Biochemist: The target is a putative bacterial acyl carrier protein, and the binder is an antibody Fv.

Target sequence: MNAKSQPPVRETILRVLSDVVPNADTQAIKPDISFHDQIELDSIDFLRLMMSLEKELGVTIFDFDYPKLSTLKGCENYLTERATTAA

Starting Fv: VH: QVQLVQSGAEVKKPGSSVKVSCKASGGTDSNYVISWVRQAPGQGLEYLGYIALSKDFTNYNEKFKGRVTITADKSTSTAYMELSSLRSEDTAVYYCARIDIRTIADGPAMDVWGQGTMVTVSS VL: DVVMTQSPLSLPVTLGQPASISCRSSQSVLRSNGDTYLNWFQQRPGQSPRRLIYKMSNRASGVPDRFSGSGSGTDFTLKISRVEAEDVGVYYCMQSLHEPYTFGQGTKLEIK

In silico complex, binder last:
Amino acid sequence: MNAKSQPPVRETILRVLSDVVPNADTQAIKPDISFHDQIELDSIDFLRLMMSLEKELGVTIFDFDYPKLSTLKGCENYLTERATTAA
Amino acid sequence: QVQLVQSGAEVKKPGSSVKVSCKASGGTDSNYVISWVRQAPGQGLEYLGYIALSKDFTNYNEKFKGRVTITADKSTSTAYMELSSLRSEDTAVYYCARIDIRTIADGPAMDVWGQGTMVTVSS
Amino acid sequence: DVVMTQSPLSLPVTLGQPASISCRSSQSVLRSNGDTYLNWFQQRPGQSPRRLIYKMSNRASGVPDRFSGSGSGTDFTLKISRVEAEDVGVYYCMQSLHEPYTFGQGTKLEIK
């Protein structure tokens, strides 16, 4: 088994983010800093990111939890937990 | 073929509140944002805010913060805009308009509009 | 808030002649991806607004090709190559890059 595999969730988040915000440098995103503070992402872009992640991962993201997903790390933690619970 | 149908005209006294409804129909899902725009008689257009119908996710024009509340009823695909502490300058036609977030590459633009709701504030 | 300034505010035009409406924004509405979030709407008498142009130069579905949008930086233009009677109404520019979204004052197009 490959112990160094990148988590599939992070790859999915970054790919969806690049679809929502074309030309964003997703490789330069710092995981613990808000998306709004490091890329050009408005409230509509953020909403689209959330809905696209639900579709791609087959999970529900509750709207009252959206503040928890404002960072890459927050997205990873939330979506990993939700995907495991939904399975 | 999406249609937005708004509630009827209202006459209100200063200091009261008004709640306008906007029902979306003709679509098979609620993956859109309903925005609210008003137009005072003989004047231009002014943005109030929006709600994502399926997510209860809102954004407000700061000018109206504290006076405007935008809500949704997911089961009926209906958005509501409530404006409180009404003044005579709030007399306007209030429109709802859709932003289809599935095609965000087009940028946020209001592609389908309701018929408008006249709200008159008079003593 | 981004201030959108239209000129002229009243535009009488002879049928079949071209028309041009200017819009200026107090800030750039260019997104970092190269798209310009400048929109044009038409409001015919007694009707709701209708989208004409999005992202500065793209015609919305069903909009005749006599309508075109252009611009750069903070200066934008809506052109109608040959004005028809159905074009009577008020035209608004709107920026959708900076929240809150803001509209120009409107340009009333009339047939003289």

Where is the site?

Structural biologist: It centres on the target's helical residues Ser43, Ile44, Asp45, Leu47, Arg48 and Met51, flanked by Glu40 and Asp42 in a loop and by Glu54, Asp63 and Tyr66. All structures and effects here come from comparing computed models rather than from measurement. Numbering is sequential along each chain, and binder residues are marked VH or VL.

Biochemist: How does VH R102K affect the bound state?

Structural biologist: It is predicted to be essentially unaltered. The arginine only grazes target Arg48, and lysine makes no lasting contact. The starting Fv remains our baseline.

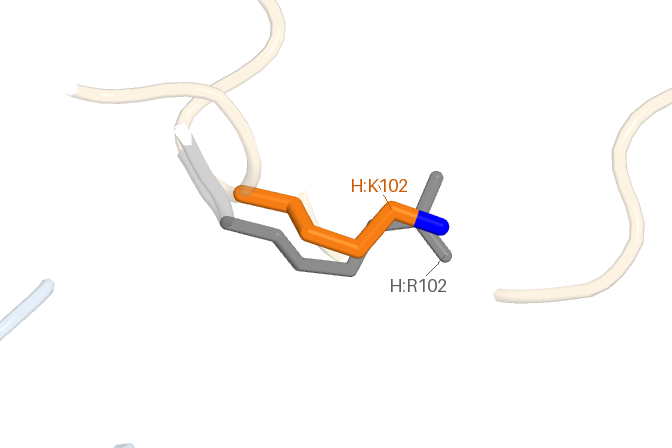
VH R102K, with no target residue near enough to draw; close-ups show old side chains in gray, new ones in orange and target residues in blue. Here and below, any dashes link polar atoms that lie close in one sampled model; some don't hold up in repeat predictions, and the text doesn't count them.

Biochemist: Is VH A52I likely to hurt the interaction?

Structural biologist: Yes, the prediction is worse. Alanine rests against target Leu47. Isoleucine may be too bulky there, but this candidate cannot be placed reliably, so that is an inference.

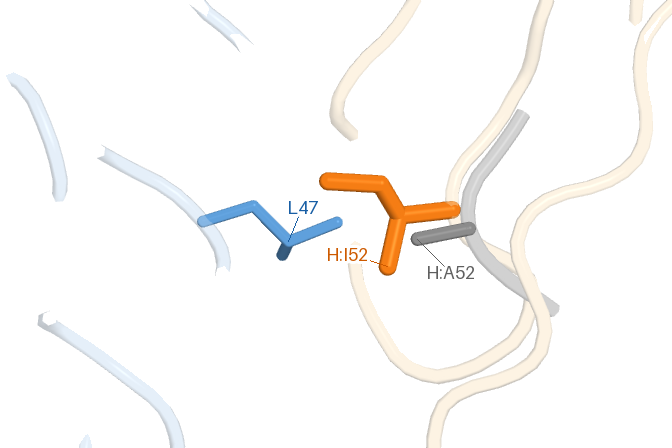
VH A52I overlaid on the baseline pose, beside target Leu47.

Biochemist: With VH S30D/VL L97R, would the Fv hold on more firmly?

Structural biologist: Yes, more firmly in the model, and this becomes the baseline. VL Leu97 only skirts target Glu40 and Asp42, whereas arginine forms a salt bridge with Glu40, as VL Arg31 now does too. VH Asp30 brushes target Met51, where serine has no steady contact. Charge pairing is a plausible reason, though neither mutation is isolated.

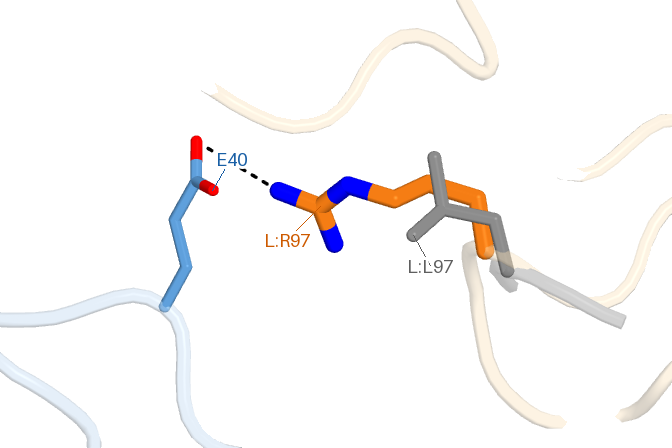
VL L97R with target Glu40.

Biochemist: What's VH K55I likely to do to binding?

Structural biologist: It is expected to diminish it. Lysine lies along target Leu47, pairs with Glu54 and hydrogen-bonds to the Ile61 backbone. Isoleucine touches target Leu47, Asp63 and Tyr66, but that packing apparently cannot replace the polar links.

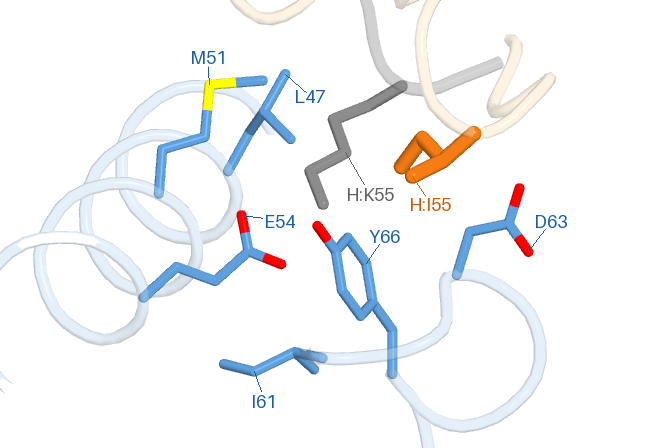
VH K55I among target Leu47, Glu54, Ile61, Asp63 and Tyr66.

Biochemist: Is the VH K55R/VL R97Y candidate going to bind worse?

Structural biologist: Yes, it is predicted to. VH Arg55 keeps the bridge to target Glu54 and reaches Asp63 and Tyr66, but gives up Leu47 and the Ile61 backbone. VL Tyr97 hydrogen-bonds to target Glu40, which loses both its salt bridges. Either mutation could be responsible.

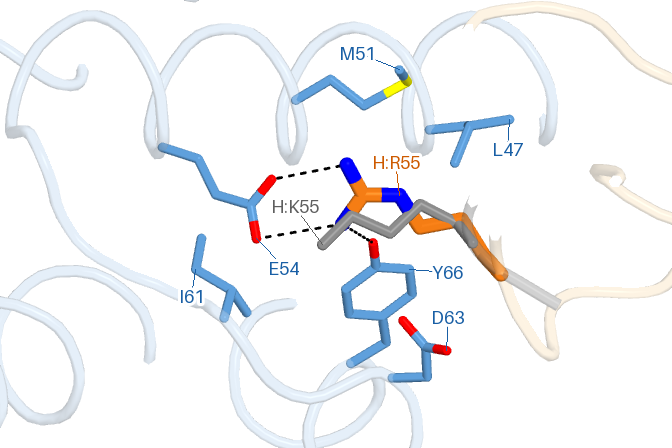
VH K55R among target Leu47, Glu54, Ile61, Asp63 and Tyr66.

Biochemist: How would you characterise the impact of VH I104D/VL E99Q?

Structural biologist: The modelled complex is about as stable, so the baseline stays. VH Asp104 gives up isoleucine's packing against target Arg48 and sits near the like-charged Asp45. VL Gln99 removes a charge beside target Asp42 but loses glutamate's hydrogen bonds to Ser43. Gains and losses may cancel.

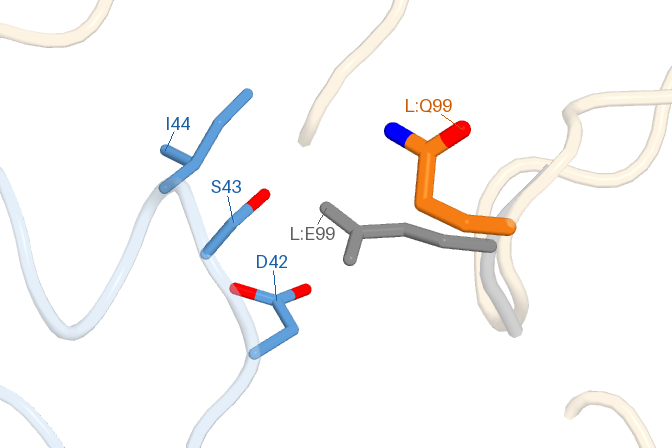
VL E99Q with target Asp42, Ser43 and Ile44.

Biochemist: Would VL R31N give a firmer hold?

Structural biologist: No, the predicted hold is far weaker. Arginine bridges to target Glu40 and Asp45 and hydrogen-bonds to the Glu40 backbone. The candidate has no trustworthy pose, but short, neutral asparagine presumably cannot span those acids.

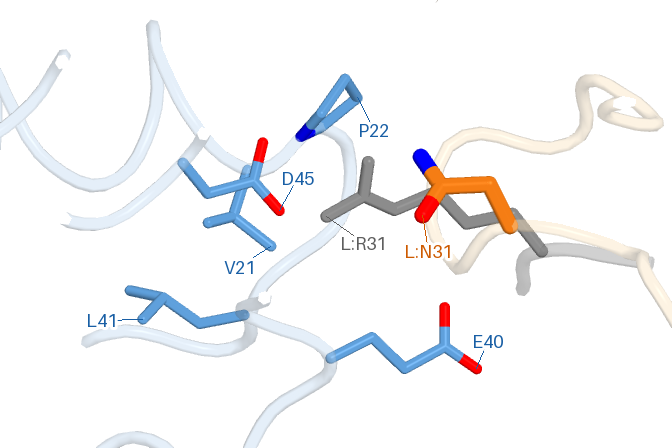
VL R31N overlaid on the baseline pose, near target Glu40 and Asp45.

Biochemist: What's VH I104D likely to do alone?

Structural biologist: Enhance binding, according to the prediction, so it joins the baseline. The contacts don't explain why: isoleucine leans on target Arg48, while aspartate hardly reaches it. The result does suggest that VL E99Q offsets this benefit in the earlier pair.

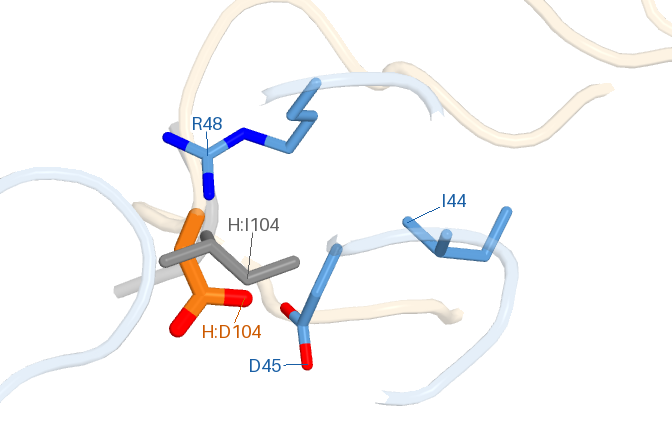
VH I104D with target Ile44, Asp45 and Arg48.

Biochemist: Will VH D56S/P108Y bind worse?

Structural biologist: No, it is predicted to bind better, and both mutations carry forward. VH Pro108 has no stable contact, whereas tyrosine lies against target Ile44 and Arg48 and hydrogen-bonds to Asp45 and Arg48. A ring with a hydroxyl suits that mixed surface. VH Ser56 stays marginal to target Asp63, but dropping a negative charge there could also contribute.

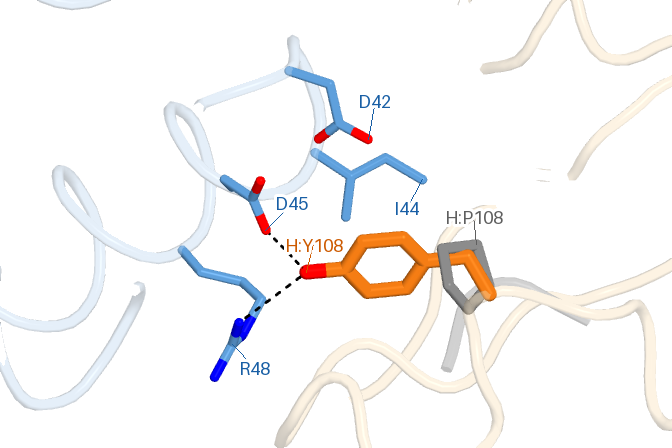
VH P108Y with target Asp42, Ile44, Asp45 and Arg48.

Biochemist: What does VH V33T/VL E99D do to the bound state?

Structural biologist: It destabilises it in the model. VH Thr33, like valine, just skims target Leu47. VL Asp99 keeps the hydrogen bonds to target Ser43 but loses glutamate's packing against Asp42 and Ser43. Shorter reach may be the cost, though the two effects aren't separated.

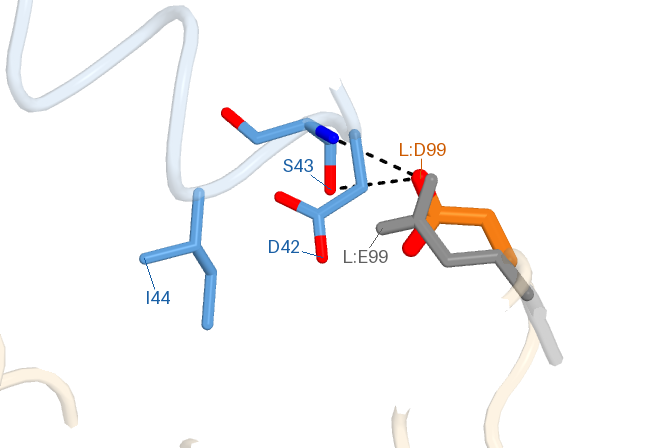
VL E99D with target Asp42, Ser43 and Ile44.

Biochemist: Could VH A52V/VL N33L hurt the interaction?

Structural biologist: Yes, the predicted damage is large. Valine meets target Leu47 as alanine does. VL Leu33 loses asparagine's faint contact with target Asn23, and neighbouring VL Ser32 loses a hydrogen bond to target Glu40. Crowding would fit the VH A52I result, but the VL loop may matter too.

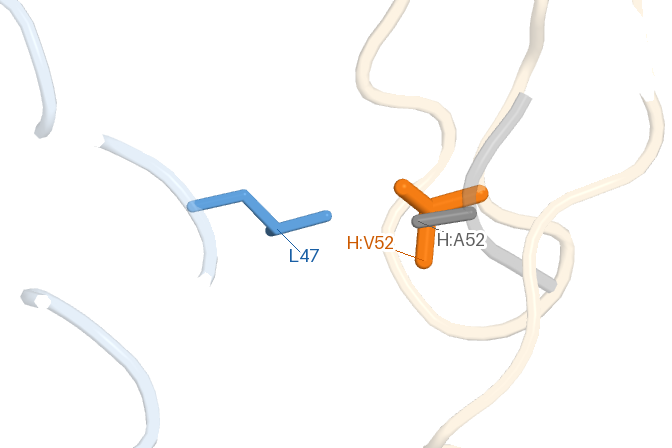
VH A52V beside target Leu47.

Biochemist: Would the Fv grip more firmly with VL E99R?

Structural biologist: No, the computed grip is far weaker. Arginine looks attractive beside target Asp42, yet forms no salt bridge there and forfeits glutamate's hydrogen bonds to Ser43. VL Arg31 also loses its bridge to target Asp42. Specific bonds seem to outweigh simple charge matching here.

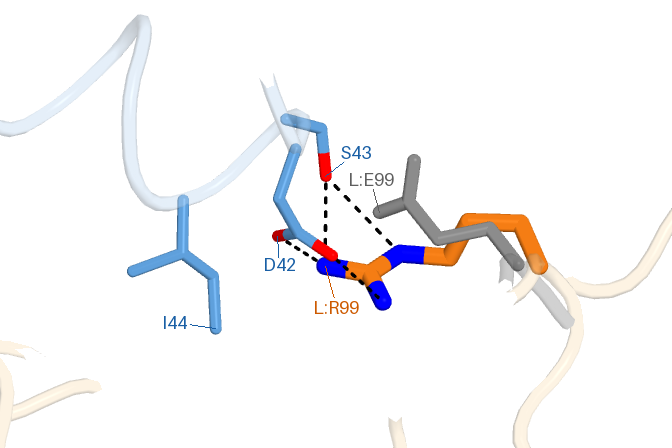
VL E99R with target Asp42, Ser43 and Ile44.

Biochemist: What should VH T103A/VL V29L do to binding?

Structural biologist: Diminish it, by the prediction. VH residue 103 grazes target Arg48 either way, and VL residue 29 has no steady contact in either form. The contacts leave this loss unexplained.

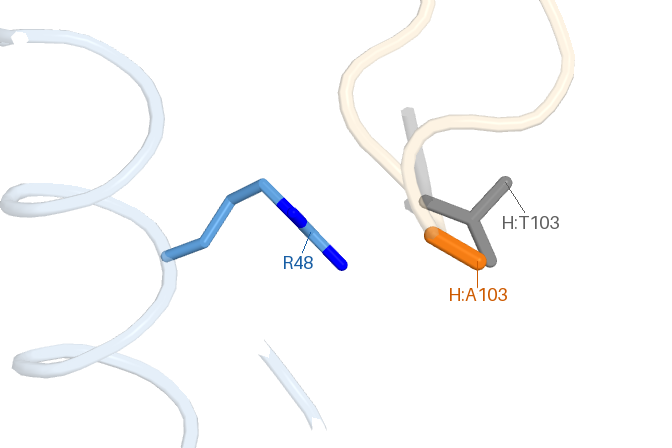
VH T103A beside target Arg48.

Biochemist: Is the VH I101W candidate going to bind worse?

Structural biologist: Yes, far worse in the model. Isoleucine nestles among target Ile44, Leu47 and Arg48, and its backbone hydrogen-bonds to Arg48. Tryptophan reaches target Met51 but loses Ile44 and that bond, while VL Ser32 loses its bonds to target Glu40. The large ring probably shifts the wider interface.

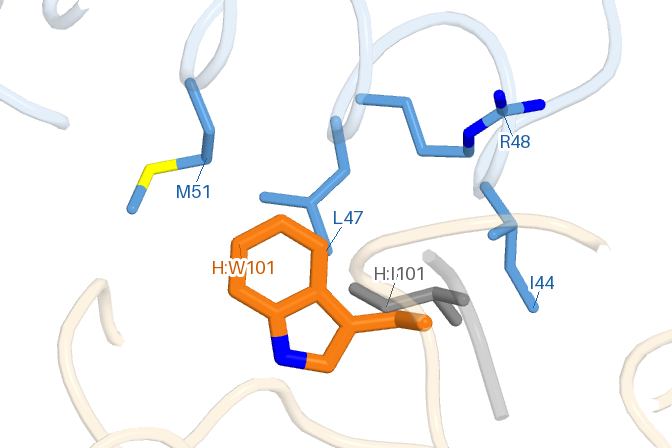
VH I101W among target Ile44, Leu47, Arg48 and Met51.

Biochemist: How does the bound state respond to VH F57W/N59H?

Structural biologist: Its predicted stability is about the same, so the baseline stands. Tryptophan covers target Leu47 and Tyr66 as phenylalanine does, and histidine takes over asparagine's contact with target Ser43.

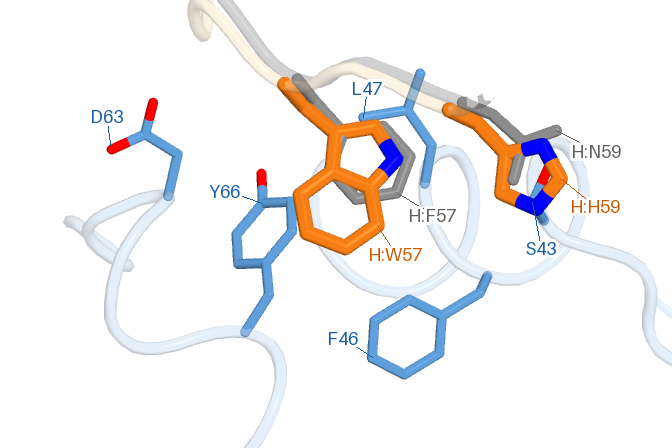
VH F57W/N59H with target Ser43, Leu47 and Tyr66.

Biochemist: Is VL E99G likely to hurt?

Structural biologist: Yes, it is expected to. Glycine removes the like charge beside target Asp42, but also the packing and hydrogen bonds at Ser43. VL Arg31 again loses its bridge to target Asp42.

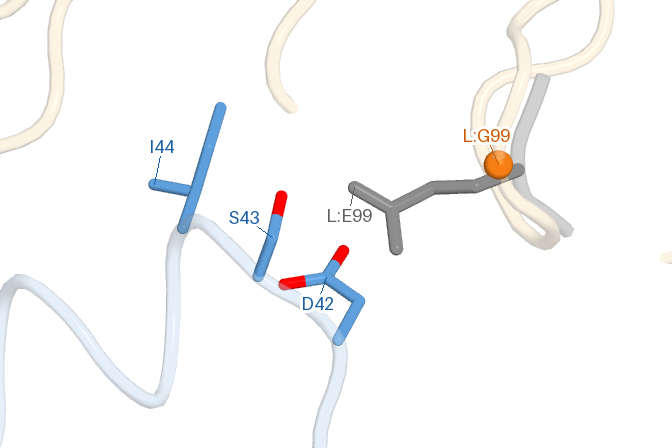
VL E99G with target Asp42, Ser43 and Ile44.

Biochemist: Which candidate ranks best overall?

Structural biologist: The one carrying VH S30D/D56S/I104D/P108Y and VL L97R. It is predicted to bind far better than the start, and its interface is modelled with confidence.

Its sequence: VH: QVQLVQSGAEVKKPGSSVKVSCKASGGTDDNYVISWVRQAPGQGLEYLGYIALSKSFTNYNEKFKGRVTITADKSTSTAYMELSSLRSEDTAVYYCARIDIRTDADGYAMDVWGQGTMVTVSS VL: DVVMTQSPLSLPVTLGQPASISCRSSQSVLRSNGDTYLNWFQQRPGQSPRRLIYKMSNRASGVPDRFSGSGSGTDFTLKISRVEAEDVGVYYCMQSRHEPYTFGQGTKLEIK

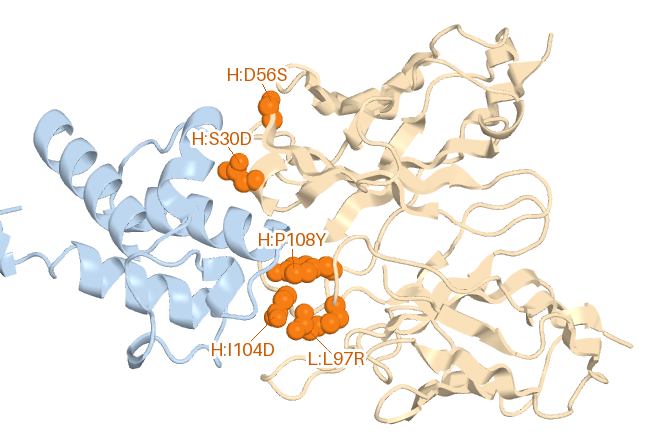
The final complex, with the target pale blue, the binder pale orange and side chains that differ from the start as orange spheres.

Biochemist: So what does this target want from a binder?

Structural biologist: The predictions favor closely fitted packing over target Ile44 and Leu47: small VH Ala52, aliphatic VH Ile101 and an aromatic ring at VH 57. VH Tyr50 and VH Tyr108 combine packing with hydrogen bonds, and aspartate is preferred to isoleucine at VH 104.

Around that patch they favor positive partners for the target's acids: VL Arg31 for Asp42 and Asp45, VL Arg97 for Glu40, and VH Lys55 for Glu54. VL Ser32 adds hydrogen bonds to target Glu40. At VL 99, though, they favor glutamate bonded to target Ser43, despite the nearby negative charge. They argue against extra bulk at VH 52 or VH 101, removing the charge at VL 31 or VH 55, and reversing it at VL 99.